# Mutating an antibody Fv against a 5-oxoprolinase subunit B family protein

The target was a 5-oxoprolinase subunit B family protein from Pseudomonadota: ICIRDRGKTIEIPVDYGGEYATDLPALCDLSGLSDREVVRIHHEATYRVFALGSAPGFGYLHGLDPRIYMPRKTVPSLKIPKGCVTIGGMQTGVAMLTGPNGWNSIGFATLEMFDPTLPSPAMMAPGDTVRFLPARIEL

The starting Fv, numbered sequentially along each chain: VH: QVQLVQSGAEVKKPGSSVKVSCKASGGTFRDLRISWVRQAPGQGLEWMGRIKPRRGKTNYAQKFQGRVTITADESTSTAYMELSSLRSEDTAVYYCASEEDPTEDNFEPKEIWGQGTMVTVSS VL: DIQMTQSPSSLSASVGDRVTITCRASQGINSNLAWYQQKPGKAPKLLIYDASSLQTGVPSRFSGSGSGTDFTFTISSLQPEDIATYYCQQQRNEVRTFGGGTKVEIK

Co-folded model of the target and the binder:
Amino acid sequence: ICIRDRGKTIEIPVDYGGEYATDLPALCDLSGLSDREVVRIHHEATYRVFALGSAPGFGYLHGLDPRIYMPRKTVPSLKIPKGCVTIGGMQTGVAMLTGPNGWNSIGFATLEMFDPTLPSPAMMAPGDTVRFLPARIEL
Amino acid sequence: QVQLVQSGAEVKKPGSSVKVSCKASGGTFRDLRISWVRQAPGQGLEWMGRIKPRRGKTNYAQKFQGRVTITADESTSTAYMELSSLRSEDTAVYYCASEEDPTEDNFEPKEIWGQGTMVTVSS
Amino acid sequence: DIQMTQSPSSLSASVGDRVTITCRASQGINSNLAWYQQKPGKAPKLLIYDASSLQTGVPSRFSGSGSGTDFTFTISSLQPEDIATYYCQQQRNEVRTFGGGTKVEIK
């Protein structure tokens, strides 16, 4: 098959752990994995942008390893900061708005992924490949 | 490579305090985590506490809560452990140990231990 | 703090024997367990992390297994240089805890 991947590859620097990884302990409890193993599994996977969400620049990322699936919280956190790297069900993504959010935060990305001054404001598009690069790991 | 050099042996009286230093060289001090572990003669290892110099966050074992203070001085790349209200059962070798956080290419822990500091509390 | 119960406290075995040491945690720690080797007069050395992952440079005769609360450390064929005291350490929480140690001797 000569079908080429038409999407670009986006590399997102992530600070895993630390103050924004508020749900990492719960994910470790659910998965039975150490925090170090959860981070390794998350960042080593290659993700595909399946669809864009309603928040400007938010992409639903597919490719999450089943060992670290985690259901959305039944009671959303009151405030998840923009930039949190999150897991919701079988998907991962980067929060694009600070506010109430039921996804599970394991890290933080500072890269701007939406710029309304550009002809194509959202960095992510369906079909793009995403990789997370640990900029810092604080466990 | 990170290396840890501790201050020398001390003899202390009951009720006093001791402050042991742990100087790091090689690597970036604020990216280390510095733990303190002691071992009484002929006894097992006891984890006492840890500091993360980047933010100054400390965590202490419950047994030592209220008696131990761990600090870090980035300008000298030195961590300190101070134990107050010393008793004879505090006679031990005190180790500092460092661990670097994982990196993109290596998730294996990298631990370096100091040479140990003998603290003798004699009544 | 999470308590670690390590057994046995000591053992003697012959060169070539299989040696097994166990640790039990007072609550679930997932796979957050390390095994250390300490020889007399020396600082401890990390052998195994995350319950079963072998440090680079550690001989393959050393292994670890378990998750949750029950963990096992094995030396498949004891060598003379393996005479040491072995410790488990839980690493689940910010406060860590060592087991009581197991002194391994050659008969």

All structures and binding outcomes here were computational predictions, and none was measured experimentally.

## 1. VH p.Arg30Ser + VL p.Ile29Val + VL p.Ser31Val + VL p.Glu94Asp

Of the residues replaced, only VL Ser31 had steady target contacts, hydrogen-bonding to the backbone of target Gly32.

The mutant ranked better than the starting Fv and became the parent sequence. VL Val31 gave up those bonds and packed against target Ser34, while the other new residues made no lasting contact. Nonpolar packing may have suited this edge of the site, but no single mutation could be credited.

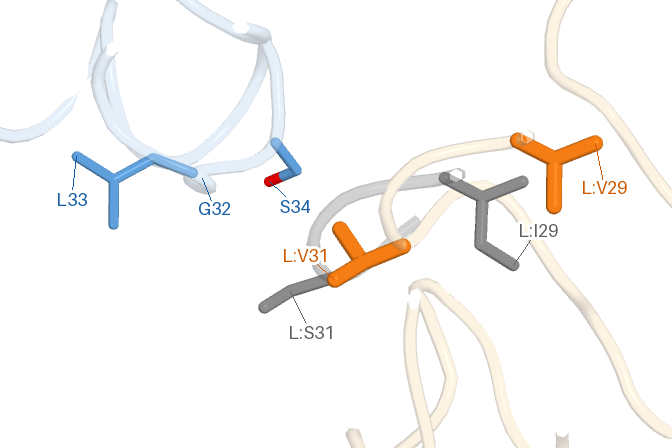
VL p.Ser31Val and VL p.Ile29Val with target Gly32, Leu33 and Ser34; old side chains are gray, new ones orange and target residues blue. Throughout, dashed lines are the polar contacts of just the one model drawn; the discussion ignores those that don't recur across predictions.

## 2. VH p.Pro102Leu

VH Pro102, in CDR-H3, rested against target Ile137.

Leucine was computed to be favorable and was carried forward. It packed against target Arg36, Ile137 and Leu139 and formed a backbone-to-backbone hydrogen bond with Ile137. Unlike proline, leucine has a backbone NH, which probably helped the loop pair with the target strand while the longer side chain covered nonpolar surface.

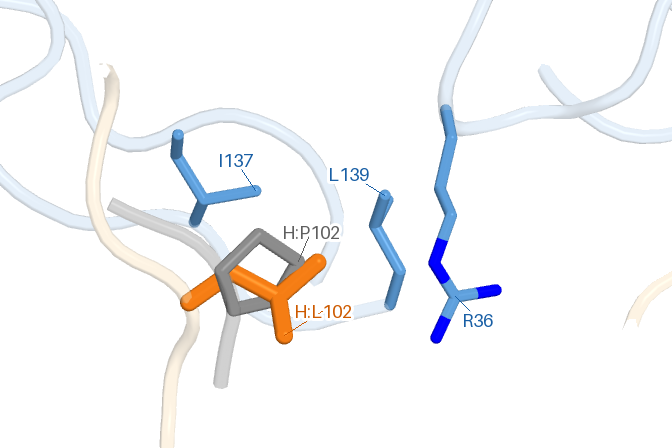
VH p.Pro102Leu with target Arg36, Ile137 and Leu139.

## 3. VH p.Glu104Arg

Further along CDR-H3, VH Glu104 lay against target His43 and Pro134.

This mutant scored above the parent sequence and replaced it. VH Arg104 packed on target Leu133 and Pro134 and hydrogen-bonded to the Pro134 backbone. Arginine can donate a hydrogen bond to a backbone carbonyl, which charged glutamate cannot, and this may explain the gain.

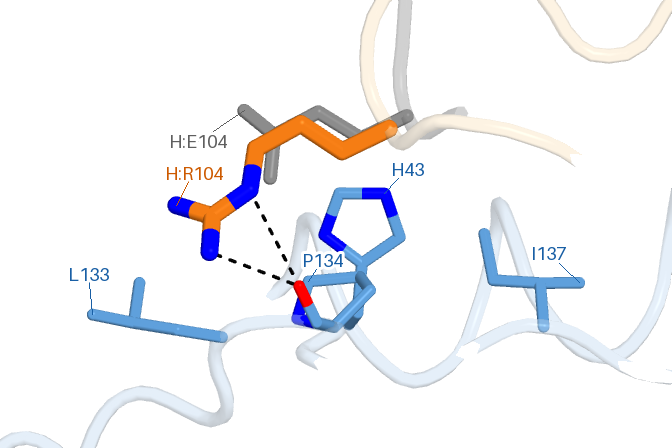
VH p.Glu104Arg with target His43, Leu133, Pro134 and Ile137.

## 4. VH p.Asp101Trp

VH Asp101 formed a salt bridge with target Arg136 and packed against Ile137 and Glu138, despite sharing the charge of the latter.

The mutant ranked worse and was not kept. Tryptophan preserved the packing and removed the like-charge pairing, but lost the salt bridge. The attraction to target Arg136 was apparently worth more than a large aromatic surface.

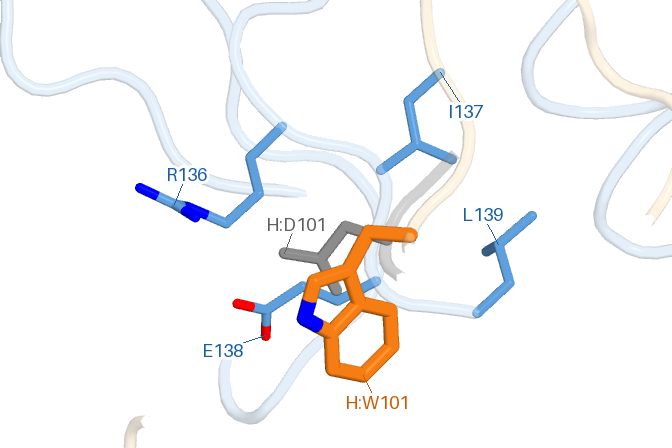
VH p.Asp101Trp with target Arg136, Ile137, Glu138 and Leu139.

## 5. VH p.Arg54Leu

In CDR-H2, VH Arg54 lay against the similarly charged target Arg136 and made a salt bridge with Glu138.

Leucine scored below arginine, so the parent sequence stood. It only grazed target Arg136 and could not pair with Glu138. Again, relieving a possible repulsion seemed too little to repay the loss of a salt bridge and packing.

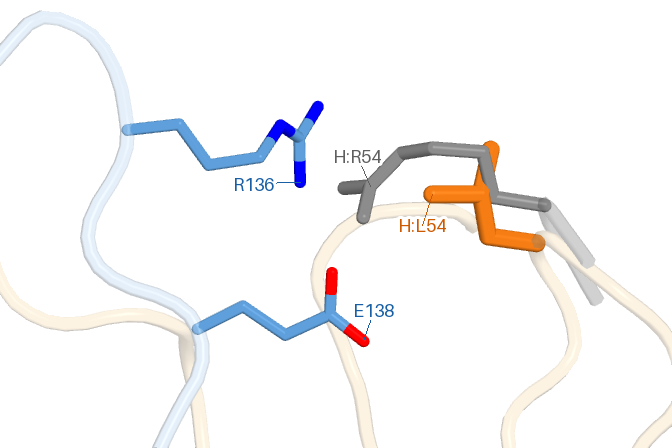
VH p.Arg54Leu with target Arg136 and Glu138.

## 6. VH p.Asp31Asn + VL p.Tyr49Leu + VL p.Asp50Gly + VL p.Arg92Tyr

VH Asp31, VL Asp50 and VL Arg92 formed salt bridges with target Arg136, Arg36 and Asp29, respectively. VL Asp50 also hydrogen-bonded to target Ser34, and VL Tyr49 packed against Arg36.

The combination was computed to be highly unfavorable and was dropped. The mutant could not be placed reliably on the target, so its contacts were unknown. Removing charge pairs across the site was a plausible cause, though the individual effects could not be separated.

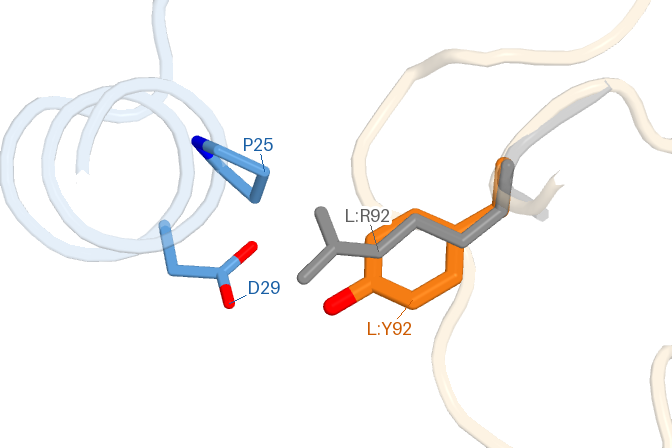
VL p.Arg92Tyr with target Pro25 and Asp29, with the mutant superimposed on the parent's pose.

## 7. VL p.Asp50Asn

Here VL Asp50 in CDR-L2 was changed alone. Besides bonding to target Ser34 and Arg36, it sat near the negatively charged Asp35.

The mutant ranked far worse than the parent sequence, which was retained. Asparagine made only faint contact with target Ser34 and Arg36. Since the two side chains are almost the same size, the negative charge was probably what mattered.

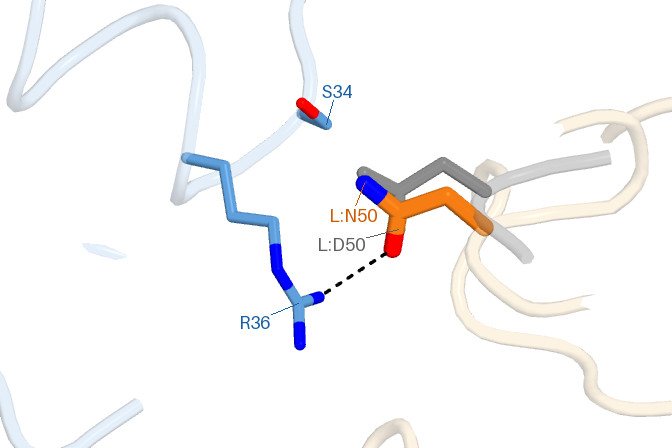
VL p.Asp50Asn with target Ser34 and Arg36.

## 8. VL p.Tyr49Met

The neighboring framework residue, VL Tyr49, packed against target Arg36.

Methionine scored far below tyrosine and was rejected. It scarcely reached target Arg36, and VH Leu102 also lost its packing there. A flat aromatic ring may have held the arginine in position in a way that a flexible side chain could not.

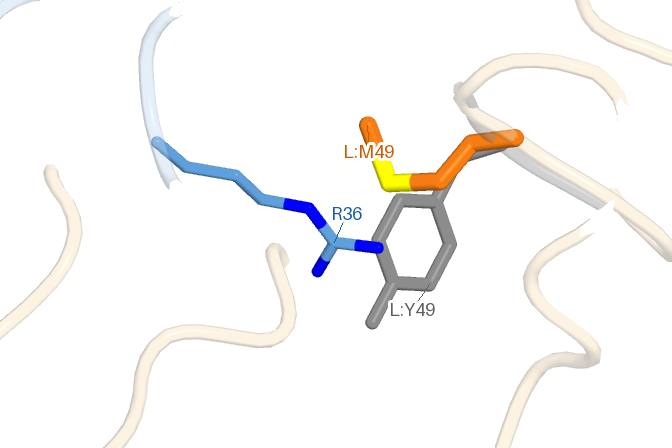
VL p.Tyr49Met with target Arg36.

## 9. VH p.Leu102Pro

This mutation restored the starting residue. In the parent sequence, VH Leu102 packed against target Arg36 and Ile137 and shared a backbone hydrogen bond with Ile137.

The reversion ranked far worse, and leucine stayed. Proline touched target Ile137 and Leu139 but lost both the hydrogen bond and the Arg36 contact. The salt bridges from VH Arg54 and VH Asp101 also disappeared, suggesting that position 102 helped align its surroundings with the target strand.

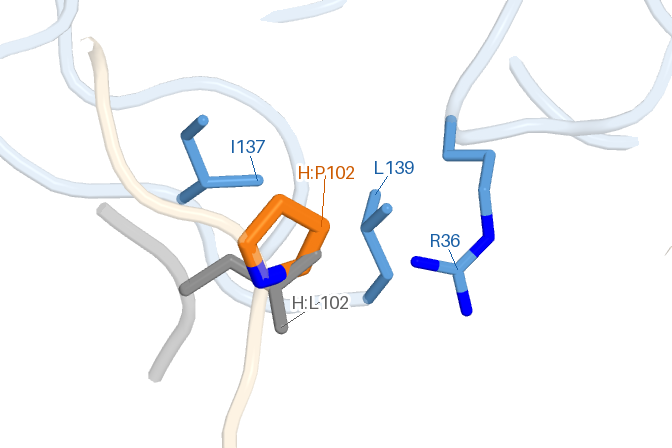
VH p.Leu102Pro with target Arg36, Ile137 and Leu139.

## 10. VH p.Thr103Ile

VH Thr103, in CDR-H3, only brushed target Ile137.

Isoleucine was computed to be strongly unfavorable and was not adopted. Its own contact was equally faint, although VH Leu102 no longer packed on target Arg36. The contacts did not explain so large a drop; a change in loop shape was one possibility.

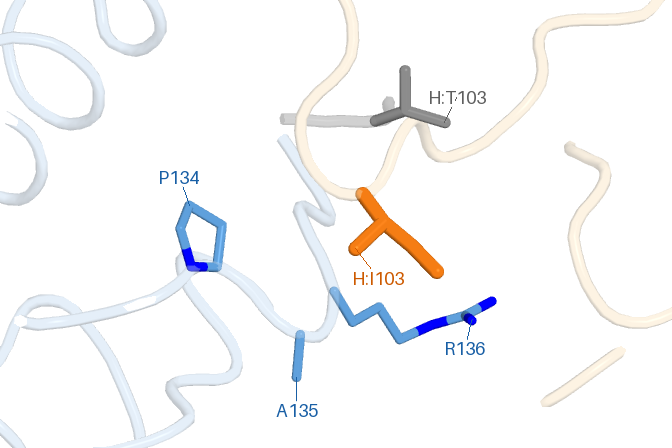
VH p.Thr103Ile with target Pro134, Ala135 and Arg136.

## 11. VH p.Leu102Asp

This mutant placed a negative charge where VH Leu102 met target Arg36 and Ile137.

It scored far below the parent sequence and was discarded. Aspartate kept no stable target contact, even with Arg36 nearby. The site probably needed nonpolar packing, and a backbone NH alone was evidently not enough to preserve the bond to target Ile137.

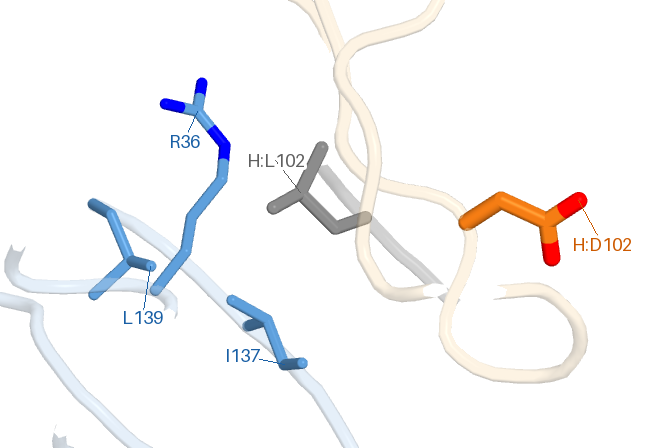
VH p.Leu102Asp with target Arg36, Ile137 and Leu139.

## 12. VH p.Arg33Thr + VH p.Asp101His + VH p.Leu102Gly + VH p.Arg104Asn

VH Arg33 lightly touched target Glu138 and Leu139. In CDR-H3, Asp101 paired with target Arg136, Leu102 engaged target Arg36 and Ile137, and Arg104 held target Leu133 and Pro134.

Together the mutations ranked far worse, leaving the parent sequence unchanged. VH Thr33 had no steady contact, and VH His101 packed on target Arg136 and Glu138 without a salt bridge. VH Gly102 kept only the backbone bond, while VH Asn104 skimmed target Pro134 and Ile137. That bond apparently could not offset the side-chain losses, though no one mutation could be blamed.

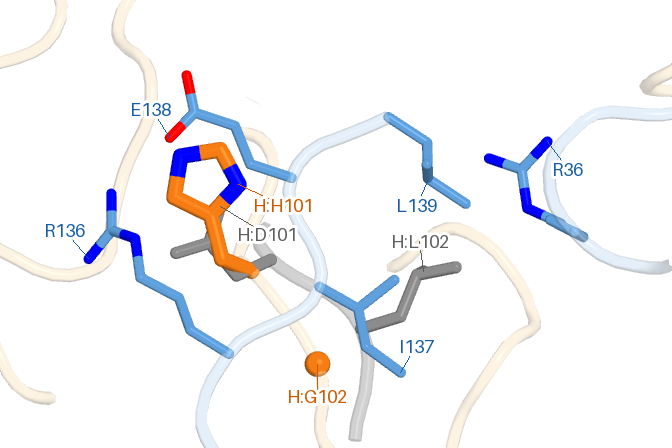
VH p.Asp101His and VH p.Leu102Gly with target Arg36, Arg136, Ile137, Glu138 and Leu139.

## 13. VH p.Leu102Phe

A larger, aromatic side chain replaced VH Leu102 against target Arg36 and Ile137.

The mutant scored far below the parent sequence and was set aside. Phenylalanine made only marginal contact with target Ile137, and the backbone bond was lost, along with the salt bridges from VH Arg54 and VH Asp101. Its rigid ring probably fitted poorly, so shape seemed to matter as well as hydrophobicity.

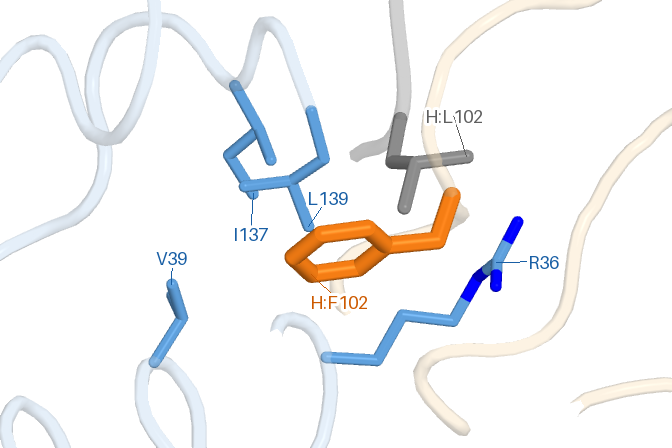
VH p.Leu102Phe with target Arg36, Val39, Ile137 and Leu139.

## 14. VH p.Asp101Met + VH p.Phe107Gln + VH p.Pro109Trp + VL p.Arg92Leu

VH Asp101 and VL Arg92 made salt bridges with target Arg136 and Asp29, respectively. VH Phe107 packed against target Arg36, Val39, Arg40 and Ile137, and its backbone hydrogen-bonded to Arg36. VH Pro109 also lay against target Arg36.

This set was computed to be highly unfavorable and was not kept. No dependable binding pose emerged. Lost charge pairs, lost aromatic packing or crowding by tryptophan could each have contributed.

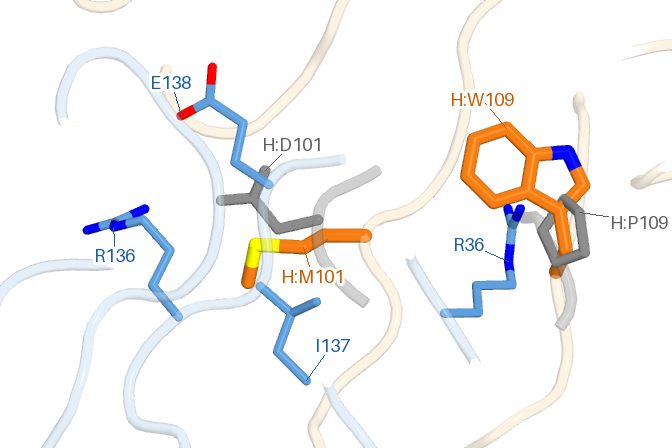
VH p.Asp101Met and VH p.Pro109Trp with target Arg36, Arg136, Ile137 and Glu138, with the mutant superimposed on the parent's pose.

## What the predictions favored

The best design was mutant 3, which ranked far better than the starting Fv and had a confidently predicted interface. It carried VH p.Arg30Ser + VH p.Pro102Leu + VH p.Glu104Arg + VL p.Ile29Val + VL p.Ser31Val + VL p.Glu94Asp.

Its sequence was: VH: QVQLVQSGAEVKKPGSSVKVSCKASGGTFSDLRISWVRQAPGQGLEWMGRIKPRRGKTNYAQKFQGRVTITADESTSTAYMELSSLRSEDTAVYYCASEEDLTRDNFEPKEIWGQGTMVTVSS VL: DIQMTQSPSSLSASVGDRVTITCRASQGVNVNLAWYQQKPGKAPKLLIYDASSLQTGVPSRFSGSGSGTDFTFTISSLQPEDIATYYCQQQRNDVRTFGGGTKVEIK

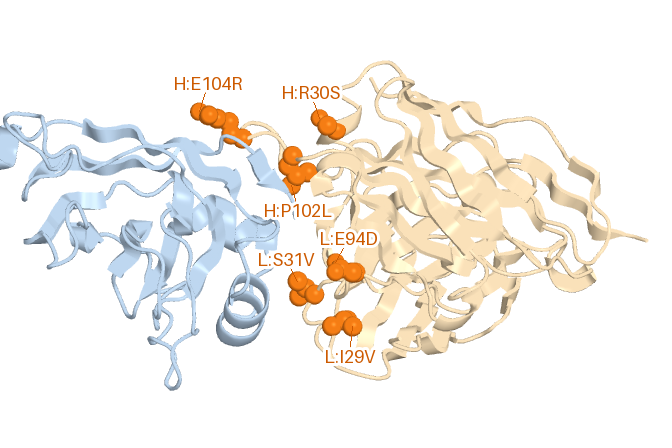
The final complex, with the target pale blue, the Fv pale orange and side chains differing from the start as orange spheres.

Along the target stretch from Leu133 to Glu138, the predictions favored leucine at VH 102, combining aliphatic packing with a backbone bond to Ile137. They also favored arginine at VH 104 to reach the backbone of target Pro134, and threonine over isoleucine at VH 103. Target Arg136 and Glu138 were best met by opposite charges, VH Asp101 and VH Arg54, even with like charges nearby.

At target Arg36, the predictions favored a negative charge at VL 50 and an aromatic ring at VL 49. VH Arg55, VH Asp31, VH Phe107, VH Pro109, VL Val31 and VL Arg92 also contributed to the modeled interface, but none was tested alone.

The changes to avoid, by these predictions, were neutralizing the salt-bridging residues, replacing VL Tyr49 with a flexible side chain, and putting proline, aspartate or a bulky ring at VH 102.